# Designing a minibinder against a Xanthomonadaceae integrase domain

The target was an integrase catalytic domain-containing protein from Xanthomonadaceae, possibly a single domain of it.

Target sequence: MTEPDTAWASDFTFIRTHEGWMYLAVVIDLFSRQVVGWAMRDRADTELVVQALLSAVWRRKPNAGCLVHSDQGSVYTSDDWQSFLASHGLVCSMSRRGNCHDNAPMESFFGLLKRERIRRRIYPTKDAARAEVFDYIEMFYNPNRRHGSTGDLSPVEFERRYAQRGS

Starting 68-residue minibinder: QREFRAYLQFLRYFYAYFRVYRERGSVSRERYRRARELARRLFRAIYEAIKKDPGLAREFLEFLRELR

Computed backbone of the complex, before any changes:
């Protein structure tokens, strides 16, 4: 990728709380590795991934033709999901079977979240889980978490450097 | 409307964050700056949606009452 908002990846995971499980969907920009959208619900349904995507669309205002990459899971193959992508000018892209690199950015992000923040915790409430995810994504990962793949810049710093090229 | 509800859900994450982190003590200057930037953008999106469809104002006010 040579610029932001040309290809995104989406996937979801679960987080344990004493009030039940929470599901977290994220949308990651494949240029900068920034989490550009995310949502949490108590169900792993199409609405979860749609809400995450809507937060990305609101935040980024991508041009028509932006790819949204996902696995072949039932949520991402649903008519509701695919119709929703089309209505926003986004293009569906799915992992091929046996290609382990297709999902690597998402697996890396969820691995970091679970290793660096959640670890072995079971959050006392669903709101506690929401607060911790918010802090991790918005206050740590995006602005401060450096990545070798971006020359030891955080996602926000990497995009800022890109935006400053023309000024 | 899915778009407006997405704005409201993101506002819920904001509220949960500040409620939990207020109980833990201070929020750093950098966290405060980022939160203000995100909140400004979010409330702008909410205002623009209500300007286009004033009926959404009732839903927004009801949502704010639930957050408190």
């Amino acid at each position: 990728m040579t610029e932001p908002d040309t290809a995104w990846a989406s996937d979801f995971t679960f987080i344990r709380t004493h009030e039940g499980w929470m599901y977290l969907a994220v949308v990651i920009d494949l240029f900068s590795r920034q989490v550009v959208g995310w949502a949490m619900r108590d169900r792993a349904d199409t609405e979860l991934v749609v809400q995450a995507l809507l937060s990305a669309v609101w935040r980024r205002k991508p041009n028509a033709g932006c790819l949204v990459h996902s696995d072949q899971g039932s949520v991402y193959t649903s008519d509701d999901w695919q119709s929703f992508l089309a209505s926003h000018g986004l293009v569906c892209s799915m992992s091929r079977r046996g290609n382990c690199h297709d999902n690597a950015p998402m697996e890396s992000f969820f691995g970091l979240l679970k290793r660096e923040r959640i670890r072995r915790r079971i959050y006392p409430t669903k709101d506690a889980a929401r607060a911790e995810v918010f802090d991790y994504i918005e206050m740590f990962y995006n602005p401060n978490r450096r990545h070798g793949s971006t020359g030891d810049l955080s996602p926000v710093e990497f995009e800022r450097r890109y935006a400053q090229r023309g000024s | 409307q899915r778009e407006f509800r997405a704005y409201l859900q993101f506002l819920r994450y904001f509220y949960a964050y500040f409620r939990v982190y207020r109980e833990r003590g201070s929020v750093s200057r950098e966290r405060y700056r980022r939160a203000r930037e995100l909140a400004r953008r979010l409330f702008r999106a909410i205002y623009e949606a209500i300007k286009k469809d004033p009926g959404l104002a009732r839903e927004f006010l009801e949502f704010l009452r639930e957050l408190r």

The site was largely helical, with target Q51, L54 and W58 on one side, W38 and F134 nearby, and charged residues including D127, R130, E132 and D135 on the other. The binder met it with its first and second helices. All structures and outcomes were computed by comparing predicted interfaces, and none was measured. Each round altered the parent sequence, meaning the best design so far.

## The edges and centre of the site

Round 1 made A16K and R34F. Binder A16 had touched target D127, while R34 lay against target M139 and P143 and hydrogen-bonded to the E138 backbone. Predicted affinity was lower, and the pair was dropped. K16 took a salt bridge to D127 as binder R19 lost its own, and F34 gave up the backbone bond, so the new pairing probably offset too little.

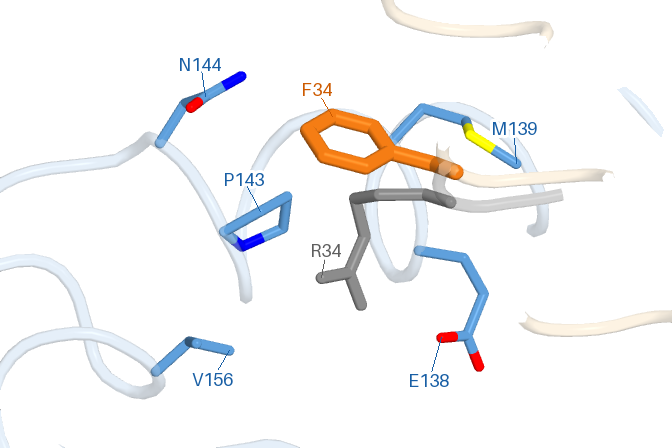
R34F beside target E138, M139 and P143, with the old side chain gray, the new one orange and target residues blue. Here and below, any dashes link polar atoms that lie close in one sampled model; only those that persist from model to model count as bonds in the text.

Round 2 tried R2M and E3F at the start of the first helix, where R2 had formed salt bridges with target E47 and D80, and E3 had touched L54. The design scored level with the parent, which stayed. M2 met target L54 and F84, and F3 reached W58 and its neighbours, perhaps an even trade of charge pairing for hydrophobic contact.

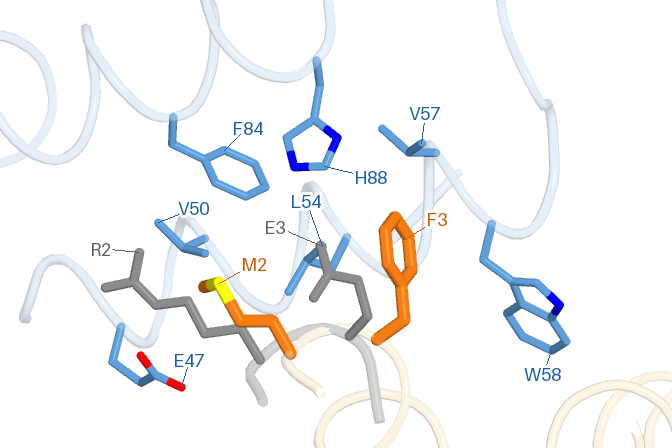
R2M and E3F near target E47, L54, W58 and F84.

Round 3 replaced two first-helix tyrosines through Y13N and Y17F. Y13 had covered target W38, A39, M40 and R130 and bonded to the M40 backbone; Y17 had lain on A131, F134, D135 and M139, hydrogen-bonding to D135. The modelled interface improved, and both substitutions were carried forward. N13 still touched W38 and hydrogen-bonded to R130, while F17 stayed on F134, D135 and M139. A smaller polar group may have suited R130, and the hydroxyl at 17 seemed dispensable, but neither change was tested alone.

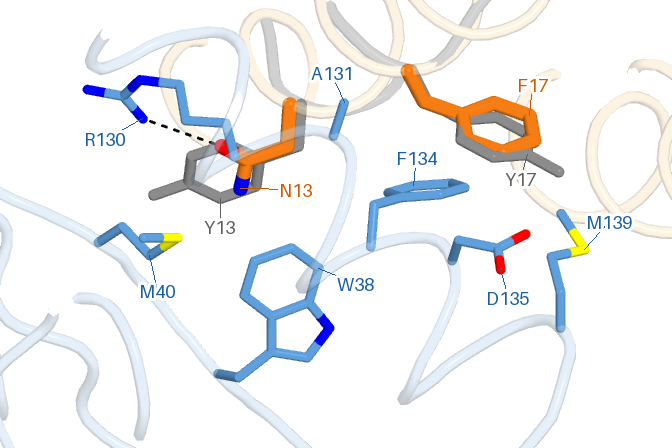
Y13N and Y17F among target W38, R130, F134, D135 and M139.

## The charged face around target R130 and D135

Round 4 combined R12D and R24Y. Binder R12 had rested against the like-charged target R130, and R24 had paired with target E132. The result scored far below the parent and was discarded. D12 formed a salt bridge with R130, but Y24 found no stable partner, suggesting that the E132 pairing mattered more than relieving the apparent repulsion.

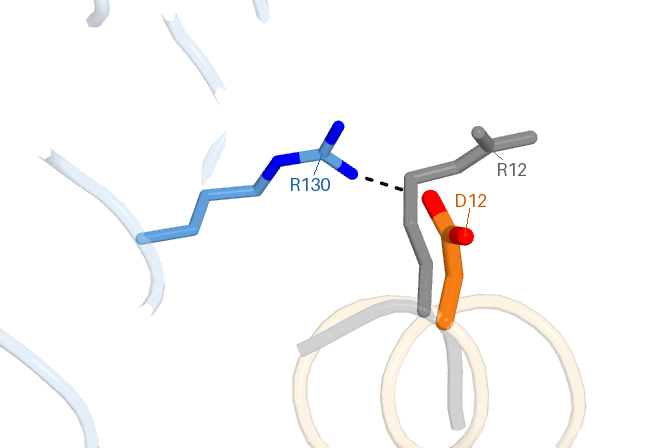
R12D next to target R130.

In round 5 came Y21K and R41E. Binder Y21 had lain across target A131, E132 and D135, hydrogen-bonding to both acids and R117; second-helix R41 had bonded to the target R59 backbone. Predicted affinity fell, so the parent stood. K21 paired with E132 but brought positive charge near R117, and E41 only grazed target W58. Either set of lost hydrogen bonds could have been responsible.

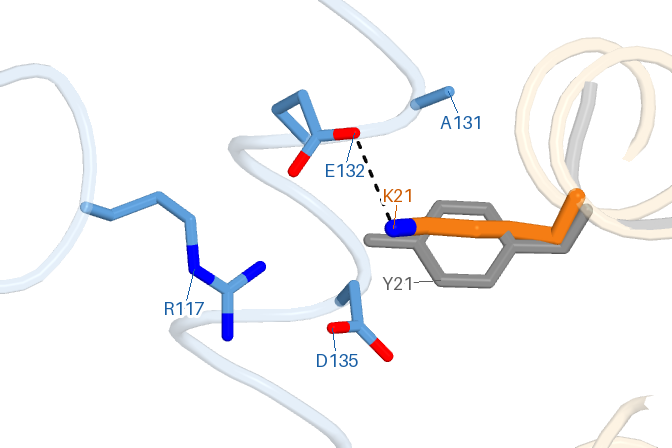
Y21K among target R117, E132 and D135.

Round 6 introduced F17R and L38N. The binder's F17 had covered target F134, D135 and M139, and its second-helix L38 had touched E138. The modelled interface deteriorated sharply, and the pair was rejected. The binder could no longer be placed reliably, leaving no contacts to interpret, though the loss of two hydrophobic side chains was a plausible cause.

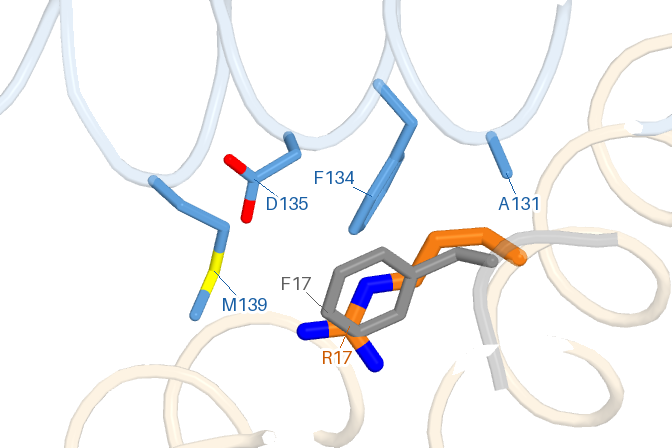
F17R with target F134, D135 and M139.

Round 7 paired R2Y with R12E, replacing the arginines that had met target E47 and D80 at one position and R130 at the other. It scored below the parent and was set aside. Y2 moved onto target L54 and F84, and E12 formed a salt bridge with R130. Again an acid at 12 brought no net gain, although the lost pairings at 2 may have contributed.

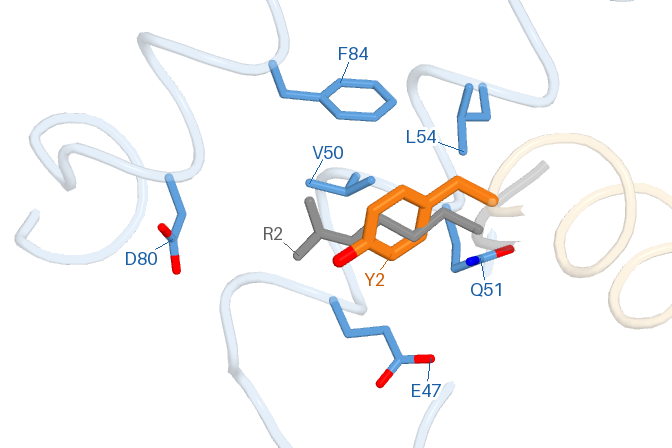
R2Y near target E47, L54, D80 and F84.

## Target W58 and its surroundings

Round 8 made F10L and A45I. Binder F10 had sat among target W38, W58 and F134, and A45 had touched W58 from the second helix. Predicted affinity was much lower, and neither was kept. I45 still met W58, but L10 reached only target S55, probably because leucine could not span the aromatic cluster as a ring did.

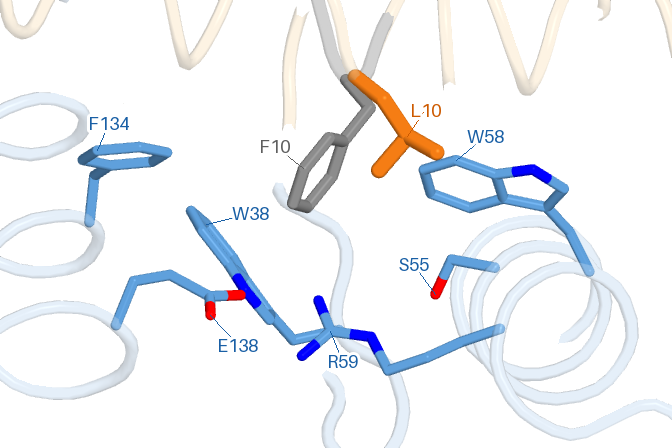
F10L among target W38, S55, W58 and F134.

Round 9 tested Y7M and L42F, at two binder positions that had both leaned on target W58. The modelled interface deteriorated, leaving the parent in place. Both new side chains still touched W58, so the contacts did not explain the decline.

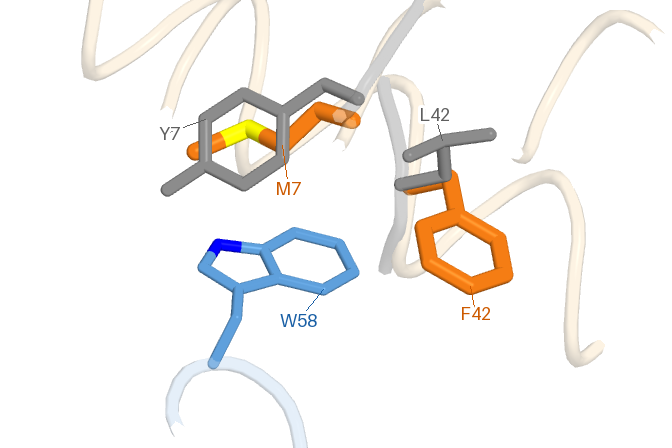
Y7M and L42F beside target W58.

Round 10 brought R2K and R12H to the arginines facing target E47 and D80, and target R130, respectively. Predicted affinity was essentially unchanged, and the parent was retained. K2 held the E47 salt bridge alone, while H12 stayed against R130 and hydrogen-bonded to target D127. Both positions apparently allowed some latitude.

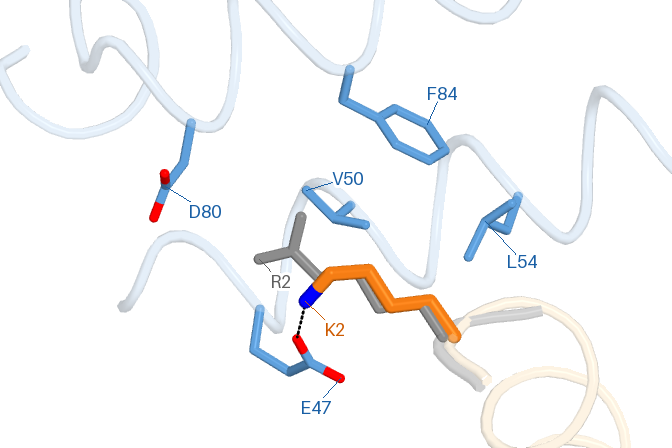
R2K near target E47 and D80.

Round 11 substituted F10Q and R31Q. Binder F10 had occupied the target's aromatic cluster, and second-helix R31 had paired with target D135 while touching M139. The design scored below the parent and went no further. Q10 merely brushed target S55, and Q31 kept M139 but reduced the salt bridge to a hydrogen bond. As in round 8, the vacated cluster was a likely cost.

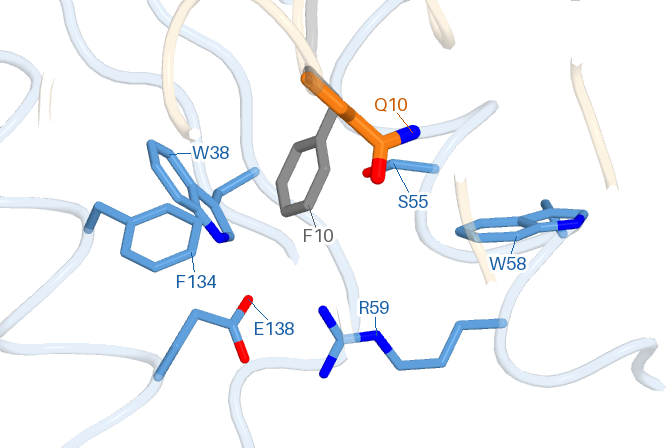
F10Q among target W38, S55, W58 and F134.

## From target Q51 across to E138

Round 12 used Y21G and R41A, removing the tyrosine bonded to target R117, E132 and D135 and the arginine bonded to the target R59 backbone. Predicted affinity was lower, and the parent remained. G21 made no lasting contact and A41 hardly reached target W58. Besides losing those bonds, glycine may have loosened the first helix.

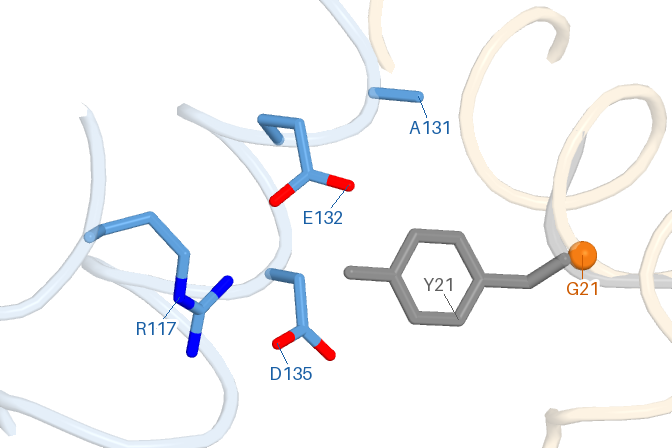
Y21G opposite target R117, E132 and D135.

Round 13 joined Y21N with R31A, at two binder positions that had shared target D135. It scored far below the parent and was abandoned. N21 had no persistent partner and A31 touched only target M139, so the combined loss around D135 was the likely reason.

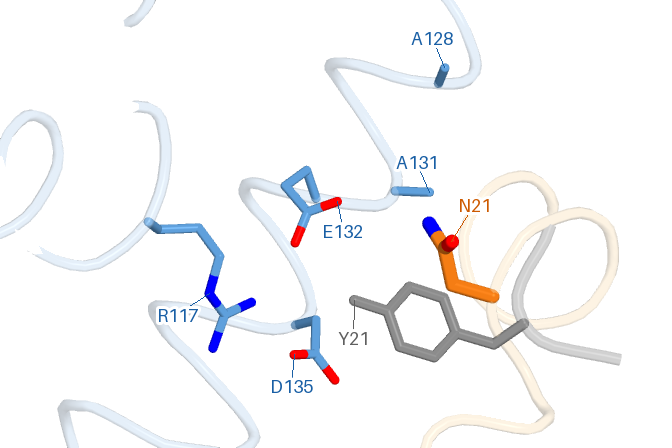
Y21N opposite target R117, E132 and D135.

Round 14 made Q9Y and L38D; binder Q9 had touched target Q51, and L38 had touched target E138. Predicted affinity dropped steeply, and the pair was dropped with it. No dependable binding arrangement emerged. An acid beside E138 might have been repelled, but asparagine at 38 had accompanied the same result, hinting more broadly at a need for a hydrophobic residue.

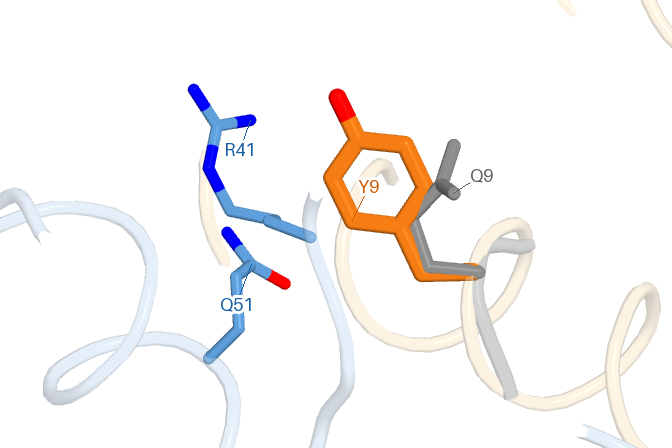
Q9Y near target R41 and Q51.

Round 15 tried R12F and F17H, where the parent had met target R130 and the F134, D135 and M139 patch, respectively. The modelled interface deteriorated greatly, so nothing was adopted. F12 stayed on R130, while H17 hydrogen-bonded to D135 but lost M139. Position 17 may have needed a larger, less polar ring, though F12 could have shared the blame.

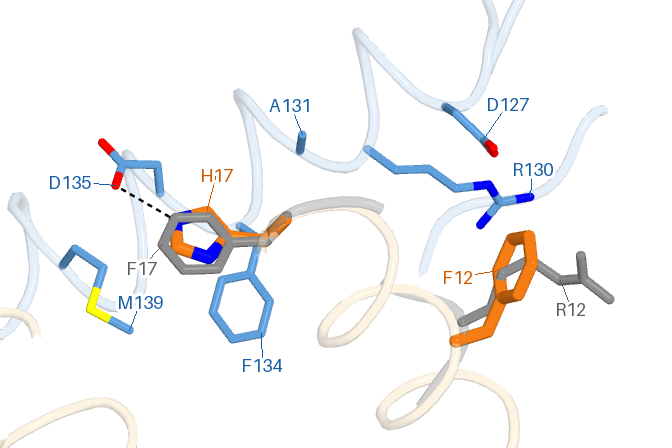
R12F and F17H near target R130, F134, D135 and M139.

Round 16 combined R12H and A45Q, whose original residues had touched target R130 and W58, respectively. The design scored about even with the parent, which was kept. H12 again bonded to target D127, and Q45 stayed on W58. Position 45 could evidently take a longer side chain, pointing tentatively toward F10L in round 8.

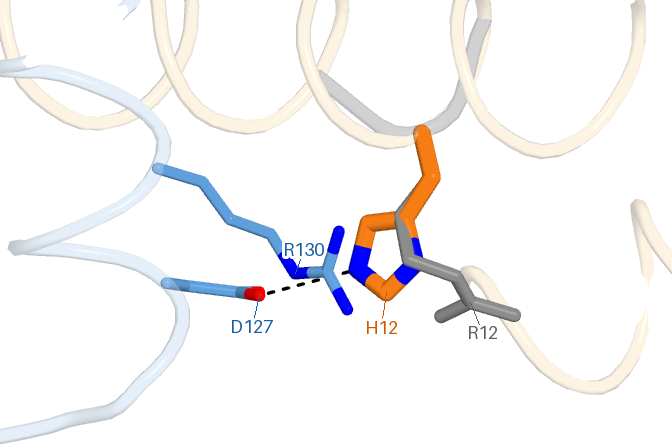
R12H beside target D127 and R130.

Round 17 introduced Y21R and L42M. Binder Y21 had linked target R117, E132 and D135, and L42 had rested on target W58. Predicted affinity was far lower, and both were discarded. M42 still met W58, and R21 paired with D135 but sat near the positive R117. Tyrosine, able both to donate and accept hydrogen bonds, probably suited these mixed charges better than any replacement tried.

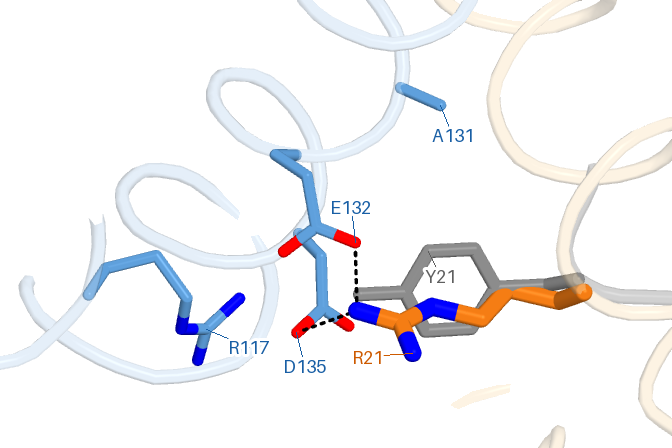
Y21R among target R117, E132 and D135.

Round 18 enlarged two first-helix residues through A6M and V20I. A6 had touched target Q51 and L54, and V20 had touched target A131. Predicted affinity was higher, and both were kept. M6 extended over L54, S55 and W58 and hydrogen-bonded to Q51 through the backbone, while I20 added contact with target D127. The extra hydrophobic bulk probably filled spare room, though the two contributions were not separated.

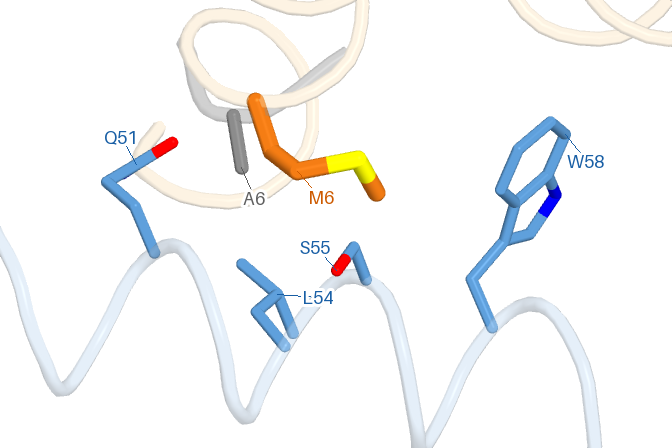
A6M beside target Q51, L54, S55 and W58.

## The whole interface

The best design carried A6M, Y13N, Y17F and V20I. It scored far above the starting design, with a confidently predicted interface.

Final sequence: QREFRMYLQFLRNFYAFFRIYRERGSVSRERYRRARELARRLFRAIYEAIKKDPGLAREFLEFLRELR

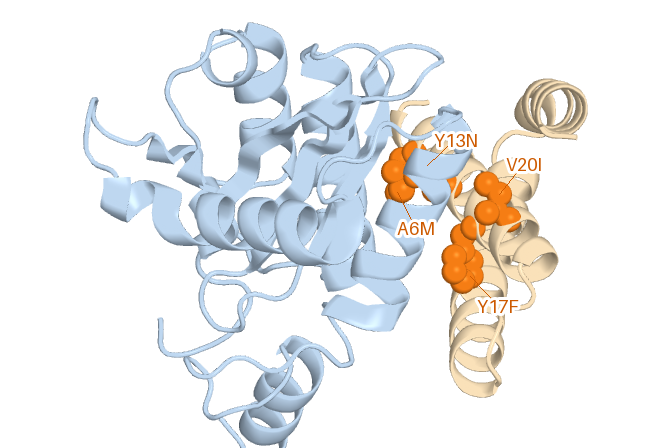
The final complex, with the target pale blue, the binder pale orange and side chains changed from the start as orange spheres.

Because substitutions came in pairs, preferences at single positions remained inferences. The predictions favored a hydrophobic core on the binder: phenylalanine at 10 against target W38 and F134, phenylalanine at 17 against F134 and M139, and leucine at 38 beside F134 and E138. Around it they favored M6, Y7 and L42 on target W58, I20 over A131, and a compact polar N13 at R130.

On the charged face, they favored binder Y21 linking target R117, E132 and D135, with R24 and R31 supplying salt bridges to the two acids. Binder positions 2, 3, 12 and 45 tolerated some changes. The predictions argued against polar residues at 10, 17 or 38, against small or positive residues at 21, and against giving up established contacts for a new salt bridge.